# Antibody substitutions against a stress-response A/B barrel protein

The target is a stress-response A/B barrel domain-containing protein: MIRRRFIGSAALFGVAGIMGFAMRPKKKPLLHHVFFWLKNPQSEADKQQLISGLKTLAAIPTIRQIHVGVLASTEKREVVDTSWSVSELMFFDDEAGQKTYQDHPLHLAFIKNCSHLWEKVVVYDAIDV

The starting binder is an antibody Fv: VH: QVQLVQSGAEVKKPGASVKVSCKGSGYTLTDSLMHWVRQAPGQRLEWIGEIVAQIDYIRYNQKFKGRVTLTVDISASTAYMELSSLRSEDTAVYYCARREMVDRDQLIWGQGTLVTVSS VL: DVVMTQSPLSLPVTPGEPASISCRSSQSVDDSSGYAYLNWYLQKPGQSPQLLIYGASNRASGVPDRFSGSGSGTDFTLKISRVEAEDVGVYYCMQESDDGYTFGQGTKVEIK

In silico complex, binder last:
Amino acid sequence: MIRRRFIGSAALFGVAGIMGFAMRPKKKPLLHHVFFWLKNPQSEADKQQLISGLKTLAAIPTIRQIHVGVLASTEKREVVDTSWSVSELMFFDDEAGQKTYQDHPLHLAFIKNCSHLWEKVVVYDAIDV
Amino acid sequence: QVQLVQSGAEVKKPGASVKVSCKGSGYTLTDSLMHWVRQAPGQRLEWIGEIVAQIDYIRYNQKFKGRVTLTVDISASTAYMELSSLRSEDTAVYYCARREMVDRDQLIWGQGTLVTVSS
Amino acid sequence: DVVMTQSPLSLPVTPGEPASISCRSSQSVDDSSGYAYLNWYLQKPGQSPQLLIYGASNRASGVPDRFSGSGSGTDFTLKISRVEAEDVGVYYCMQESDDGYTFGQGTKVEIK
């Protein structure tokens, strides 16, 4: 068990930035893509509360890039899933970075304060080829 | 460009309180972690605490626990740091800081607020 | 409380030559995944601190490759392979723990 639970240093003085691609440690980057189904999908207030909570995660130092989104107005096709309300997309340098994010106090606080908003979450974790 | 504008310098007596404000301009300020740091003359930087009001996240340096309160007025885009039971060693420049929107590695800092505690 | 100790506290340098700054913590700053919660900052005269290195060895965006960080656990080093005039200022290491953030004393780098 980790004795220390704490926020990454980037939360105080900035976050991890772009490592030069030539300086990357040759790990395969990880994409972490999460979709949320709200308990009350018609509630704009609940949607905005979830979006705001997700944006606070940007302070976690191992997140290289973050995107928070809602359904786009693209052409409807059978393979386009439109059943979710909010999406979270994050990039990490490796699987260890995602683990640090998962255990980070800001992430735990987000779960504590926002998990009442959704009924279902689906996560897709993928590594670069 | 987002800027953080802090309230002006203050002179206080020992035992008093001070409330420093930090107002953001430009983009929405309140969706991110706000830090408070101070630097007394000739001393190292000292972290006071941090807050994300939207998710009820507040953390204080234990040195200041019981004397410091961090709050955010979301509608005014303003963060506050209140320090009570002031002592002469609390004389310092107090800074707020948050993440820069364009360069996520760096912070945007307020200009600093000098608080002088003298009898 | 975690205590951070830097050495040297004053570092006069000649432009073009290497510089090295040491930082030691009283406790390990590594998490179970191997991420070290150790950052290096530079505060240039009259400016706010800027992040140079995060996670002990990762350069922040826009930081020249002459800056490098190394170390783990309790012992860390910042190196400048060839010092330039713009590199003057005070360098801080900082750790993050459950108790918050702790800075080193600072190392003043100046041209001699």

Heavy-chain residues carry the prefix H:, light-chain residues L:, and target residues none. Numbering is sequential along each chain and follows no antibody scheme. All structures here are predictions, and every statement about binding is computed from their interfaces rather than measured.

## The site

The site joins two largely helical stretches, S52 to A59 and A96 to C114, with a loop (P61 to I63) and a strand (R64 to I66). At the start, the heavy chain covers the first stretch and the later part of the second, and reaches the backbone of I63 and R64. The light chain meets P61, T62, R64, A96 and T100. Each mutant is made from the best design so far and compared with it.

## H:I55T + L:S32D

H:I55, in CDR-H2, rests against A109, F110 and N113, and its backbone hydrogen-bonds to N113. L:S32, in CDR-L1, only grazes K99. The mutant is predicted to bind more weakly and is set aside. No reliable pose emerges, but the smaller, polar threonine may cover this patch less well.

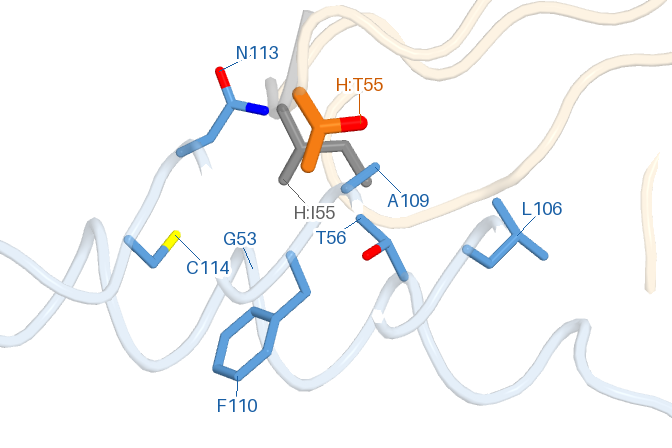
H:I55T near A109, F110 and N113, with the old side chain gray, the new one orange and target residues blue. In every panel, a dashed line is a polar contact in that particular model; the text counts only contacts that most of the models share.

## H:R59I + H:R99L

H:R99, in CDR-H3, touches A59, while H:R59, in CDR-H2, has no consistent partner. Predicted affinity decreases, so the starting design stays. The complex cannot be modelled with confidence, and the cost could come from losing either arginine.

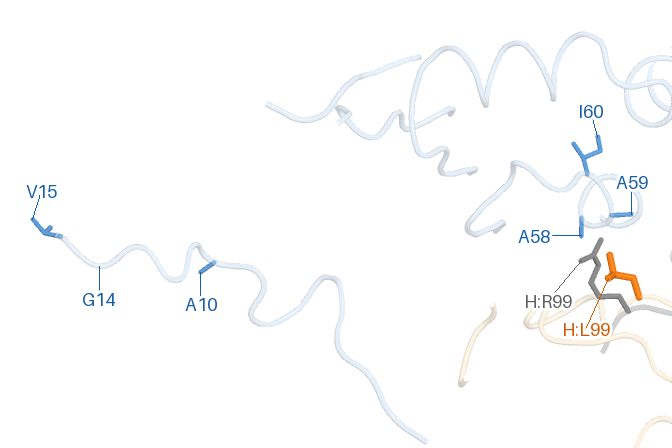
H:R99L with nearby target residues, including A58, A59 and I60.

## L:Y37W + L:Q95S

L:Y37, in CDR-L1, brushes P61, T100 and H104. L:Q95, in CDR-L3, makes no lasting contact. Predicted binding is about the same, and the pair is not kept. The pose shifts and tryptophan sits more fully against those same residues, so added contact need not mean a better design.

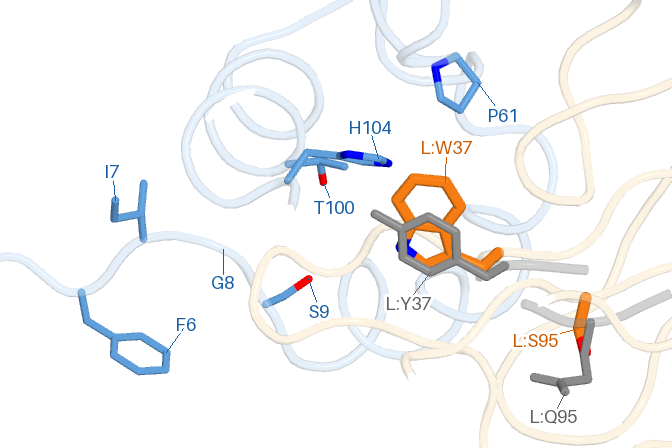
L:Y37W + L:Q95S with target residues including P61, T100 and H104.

## L:V29S + L:Y35L

Within CDR-L1, L:Y35 lies against P61 and T62, whereas L:V29 has no regular target contact. These substitutions are predicted to diminish binding and are dropped. The pose is uncertain. Aromatic rings often stack well on proline, so leucine may be a poorer partner for P61, though losing valine could also loosen the antibody loop.

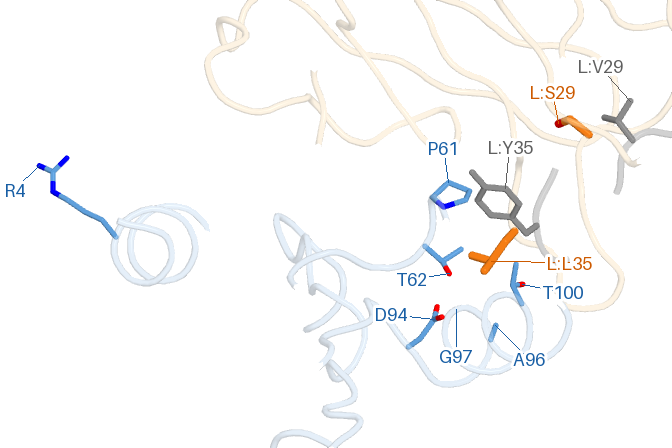
L:V29S + L:Y35L with target residues including P61, T62 and T100.

## H:Y57L + L:S97T

H:Y57, in CDR-H2, covers P105, L106 and A109. L:S97, in CDR-L3, does not steadily engage the target. Predicted affinity decreases, leaving the starting design in place. There is no dependable pose to inspect, but leucine may lack the broad, flat face that suits this helical surface.

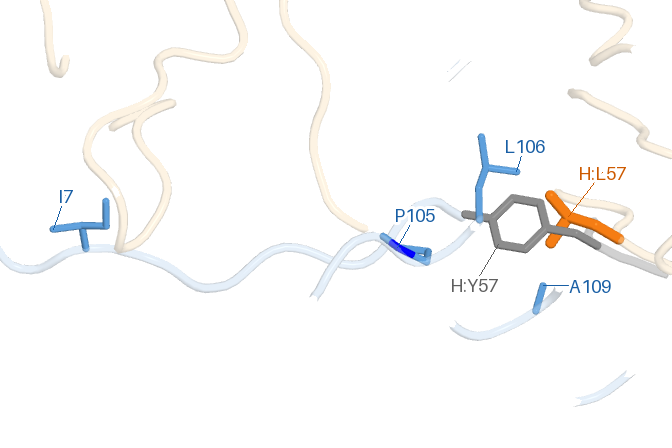
H:Y57L beside P105, L106 and A109.

## H:D31S + L:G100P

H:D31, in CDR-H1, hydrogen-bonds to S52 and leans on K55. L:G100, in CDR-L3, has no stable contact. This mutant is predicted to bind far more tightly and becomes the best design so far.

In a shifted pose, H:S31 fits against K55 and T56. H:D56 gains a hydrogen bond to N113 as the H:I55 backbone loses its own. L:Y35 and L:Y37 settle onto T100 and H104 respectively, while L:Y54 stops packing against R64. The small serine may let the antibody seat better, or proline, also without a steady contact, may stiffen CDR-L3. Their contributions cannot be separated.

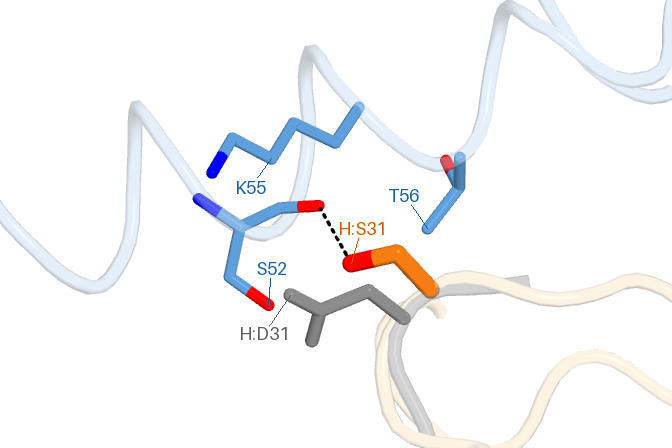
H:D31S beside S52, K55 and T56.

## H:S31H + H:Y57L

H:S31 sits against K55 and T56, and H:Y57 spans P105, L106 and A109. The pair is predicted to diminish binding and is not carried forward. Histidine hydrogen-bonds to S52 and keeps K55 but leaves T56, while leucine no longer reaches P105. Elsewhere, L:N58 gains a hydrogen bond to R64 and H:M101 loses A58. The lost packing plausibly outweighs the new bonds.

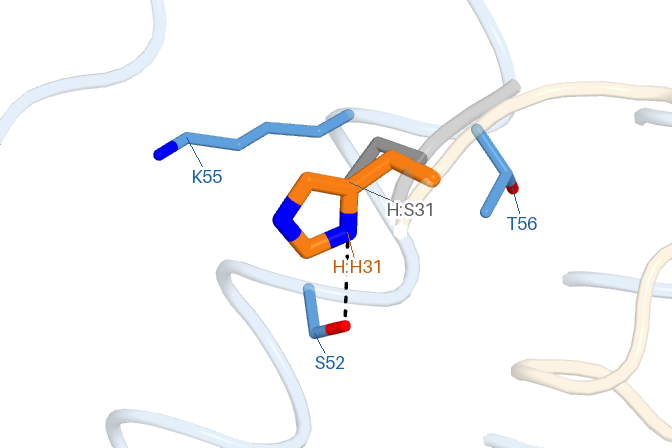
H:S31H beside S52, K55 and T56.

## H:Y57W + L:D31P

H:Y57 lies over P105, L106 and A109, while L:D31, in CDR-L1, touches and hydrogen-bonds to T100. Predicted affinity decreases sharply, and the mutant is discarded. Its placement is unresolved. Proline cannot reproduce aspartate's side-chain hydrogen bond and may distort the loop, and tryptophan may be too bulky.

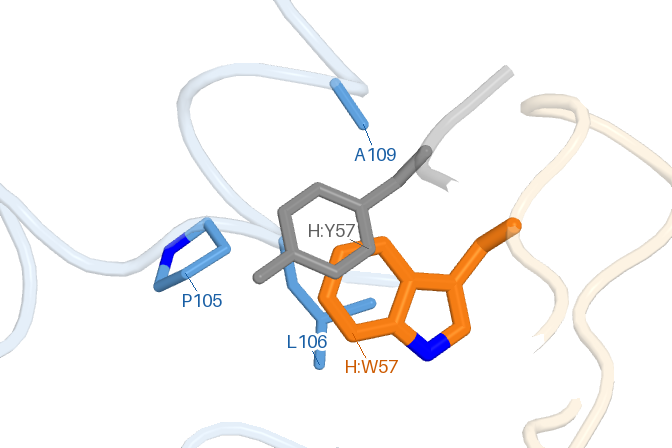
H:Y57W beside P105, L106 and A109.

## H:Y57I + H:R99V

Here the tyrosine on P105, L106 and A109 changes together with the arginine on A59. The mutant is predicted to bind much more weakly and is also dropped. No trustworthy pose is available, but both replacements are short and branched near the backbone, so they may fall short of the target.

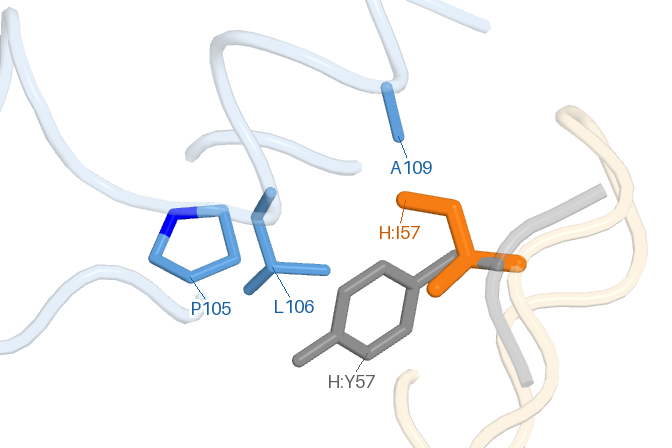
H:Y57I laid onto the earlier design's pose, beside P105, L106 and A109.

## H:L107E + L:S97E

Neither H:L107, in CDR-H3, nor L:S97, in CDR-L3, holds a steady contact with the target. Predicted affinity increases, making this the best design so far. The glutamates form no steady contacts either, and H:R99 loses A59, so the contacts do not explain the gain. An effect on loop shape or overall charge is possible.

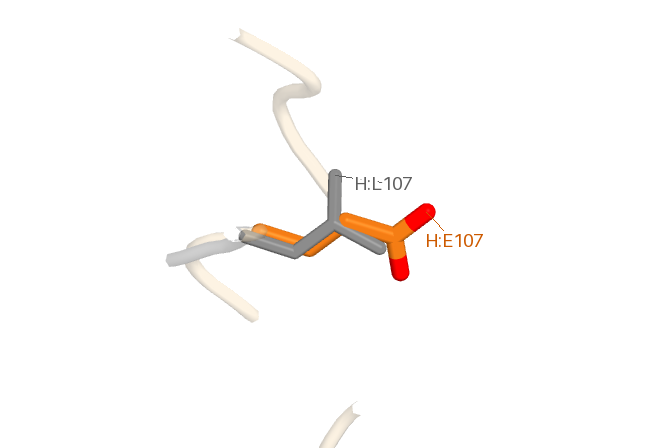
H:L107E, with no target residue close enough to be drawn.

## H:Q54N + H:V102S

H:Q54, in CDR-H2, touches T56. H:V102, in CDR-H3, nestles among A58, I63, Q65 and I66 and shares a backbone hydrogen bond with A58. Predicted affinity is essentially unchanged, and neither substitution is kept.

The pose shifts, with asparagine bonding to the S52 backbone. Serine retains the A58 bond but gives up Q65 and I66. H:D103 gains a backbone bond with R64 and contact with Q65, while H:I55 loses F110 and H:D56 its bond to N113. Gains and losses appear to cancel.

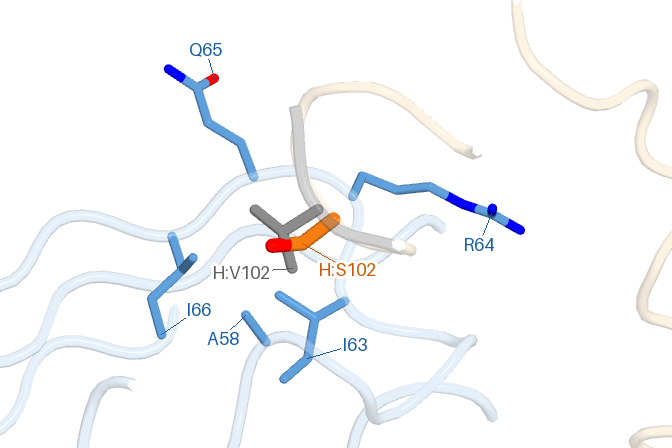
H:V102S near A58 and I63 to I66, with the old binder laid onto the new pose.

## H:Y57F + H:E100P

H:Y57 covers P105, L106 and A109, and H:E100, in CDR-H3, just reaches A58. The pair is predicted to boost binding, and both substitutions join the best design so far. Phenylalanine keeps the same partners, suggesting that the hydroxyl is dispensable on this nonpolar patch. Proline only skims A58 and A59, but it may steady CDR-H3, where H:V102 now also meets R64. Either change could account for the gain.

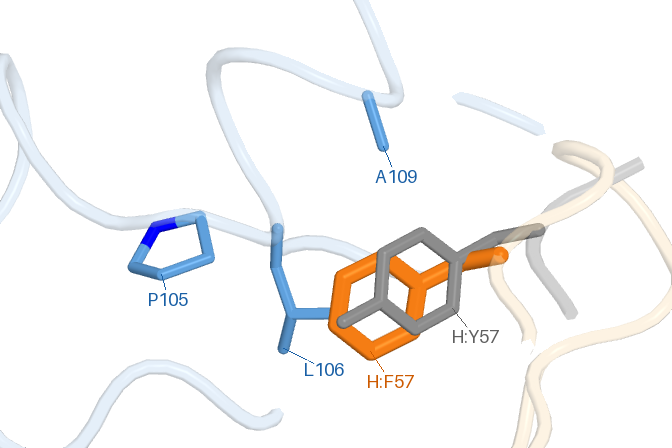
H:Y57F beside P105, L106 and A109.

## H:F57Y + H:M101F

H:F57 rests on P105, L106 and A109, and H:M101, in CDR-H3, on A58 and A59. A large decrease in predicted affinity rules this mutant out.

Tyrosine keeps the ring's contacts, but H:F101 moves onto K55 and T56 and forms a backbone bond with A59. The pose shifts: H:S31 loses K55 and T56 and H:L33 loses A59, although H:Q54, L:S32 and L:Y37 gain contacts. The rigid ring at H:101 may displace its neighbours where flexible methionine fits, and the restored hydroxyl may add to the cost.

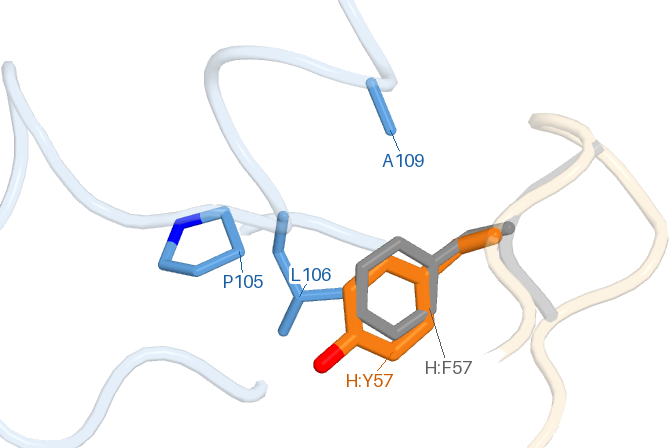
H:F57Y beside P105, L106 and A109.

## L:D31H + L:Y54E

L:D31 hydrogen-bonds to T100, and the framework residue L:Y54 leans on P61. The mutant is predicted to bind more weakly and is left behind. Histidine touches K99, T100 and D103, trading the T100 hydrogen bond for one to D103. Glutamate still meets P61. The trade may be unfavorable, or a carboxylate may suit proline less well than a ring does.

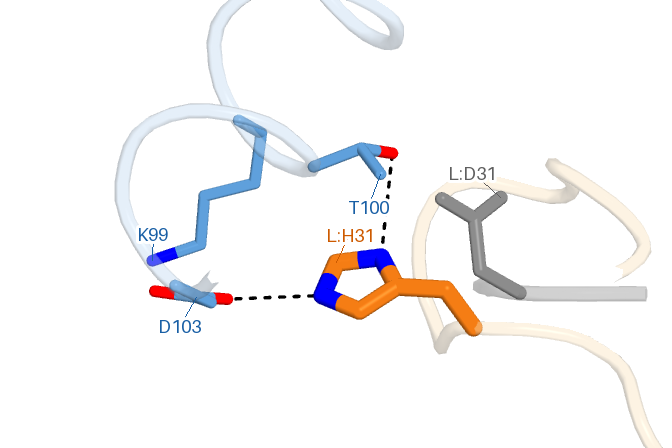
L:D31H beside K99, T100 and D103.

## H:D56Y + L:D30R

H:D56, in CDR-H2, now makes only glancing contact with N113, and L:D30, in CDR-L1, has no fixed partner. These substitutions are predicted to diminish binding greatly and are not retained. Tyrosine lies against N113, while arginine finds no steady contact. As the pose shifts, H:V102 loses its packing with A58 and I63, and L:Y54 leaves P61. A gain at one spot seems to cost more valuable packing elsewhere.

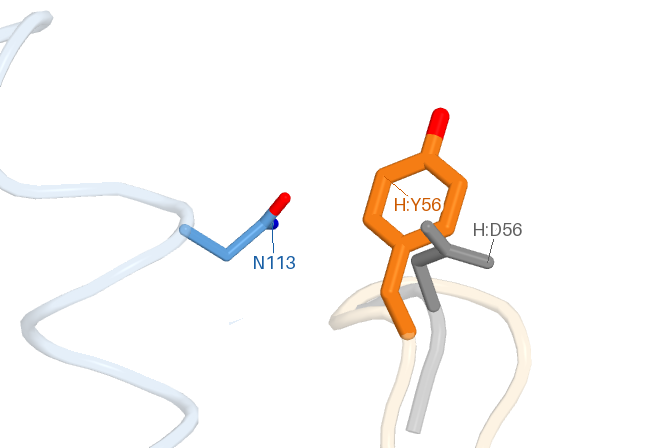
H:D56Y beside N113.

## H:S31D + H:V102D

H:S31 now hydrogen-bonds to the side chain and backbone of S52 and touches K55 and T56. H:V102 sits among A58, I63, R64 and I66, with its backbone bonded to A58. Predicted affinity decreases steeply, so the best design so far stands. No convincing pose results. A likely burden is the cost of stripping water from a carboxylate in valine's largely nonpolar niche, though H:D31 may contribute.

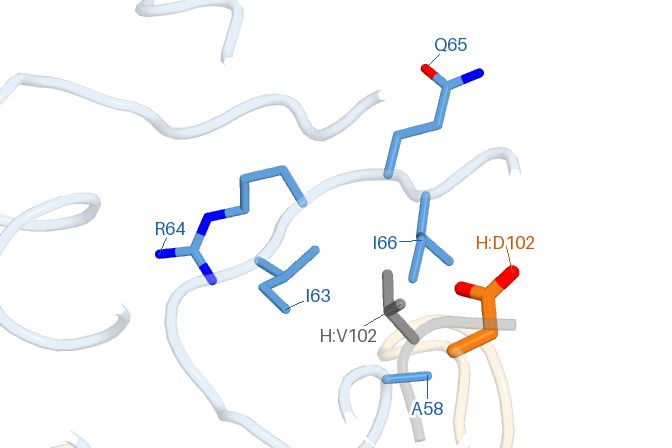
H:V102D laid onto the earlier design's pose, near A58 and I63 to I66.

## H:S31D + H:I55V

H:S31 engages S52, K55 and T56, while H:I55 bridges T56 and the patch of A109, F110 and N113. This mutant is predicted to bind more weakly and is not adopted. Aspartate keeps serine's contacts except the bond to the S52 backbone. Valine loses T56 but gains a backbone bond to N113. The pose shifts, adding contacts for H:V52, H:Q54 and L:Y54, which apparently do not offset the looser fit at S52 and T56.

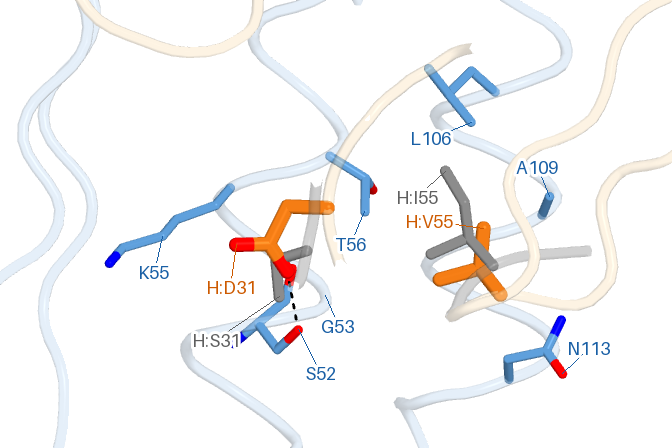
H:S31D + H:I55V with target residues including S52, K55, T56, A109 and N113.

## The overall best design

The best design carries H:D31S + H:Y57F + H:E100P + H:L107E + L:S97E + L:G100P. Its interface is modelled with confidence, and it is predicted to bind far more tightly than the start.

Its sequence is: VH: QVQLVQSGAEVKKPGASVKVSCKGSGYTLTSSLMHWVRQAPGQRLEWIGEIVAQIDFIRYNQKFKGRVTLTVDISASTAYMELSSLRSEDTAVYYCARRPMVDRDQEIWGQGTLVTVSS VL: DVVMTQSPLSLPVTPGEPASISCRSSQSVDDSSGYAYLNWYLQKPGQSPQLLIYGASNRASGVPDRFSGSGSGTDFTLKISRVEAEDVGVYYCMQEEDDPYTFGQGTKVEIK

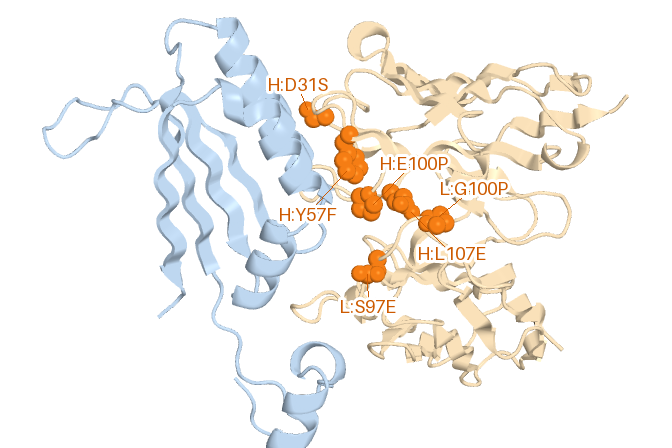
The whole final complex, with the target pale blue, the binder pale orange and side chains that differ from the start as orange spheres.

## What this target wants from a binder

Because every mutant changes a pair of residues, preferences at single positions remain inferences. On the helix from S52 to A59, the predictions favor a small hydrogen-bonding serine at H:31, with nonpolar packing from H:L33, H:V52 and a flexible H:M101. They favor valine at H:102 against A58, I63 and I66, although serine appears tolerable. The surface from P105 to N113 suits isoleucine at H:55 and a phenyl ring at H:57.

In the light chain, the predictions favor aspartate at L:31 for its bond to T100, and tyrosines at L:35 and L:54 around P61. L:S33 and L:Y37 extend the interface to A96, K99 and H104. Prolines at H:100 and L:100 and glutamates at H:107 and L:97 accompany predicted gains with little or no direct contact.

The predictions argue against aspartate at H:31 or H:102, aromatic bulk at H:56 or H:101, aliphatic residues or tryptophan at H:57, and proline or histidine at L:31. Overall, they favor preserving the fit across the whole site over adding a contact that disturbs it.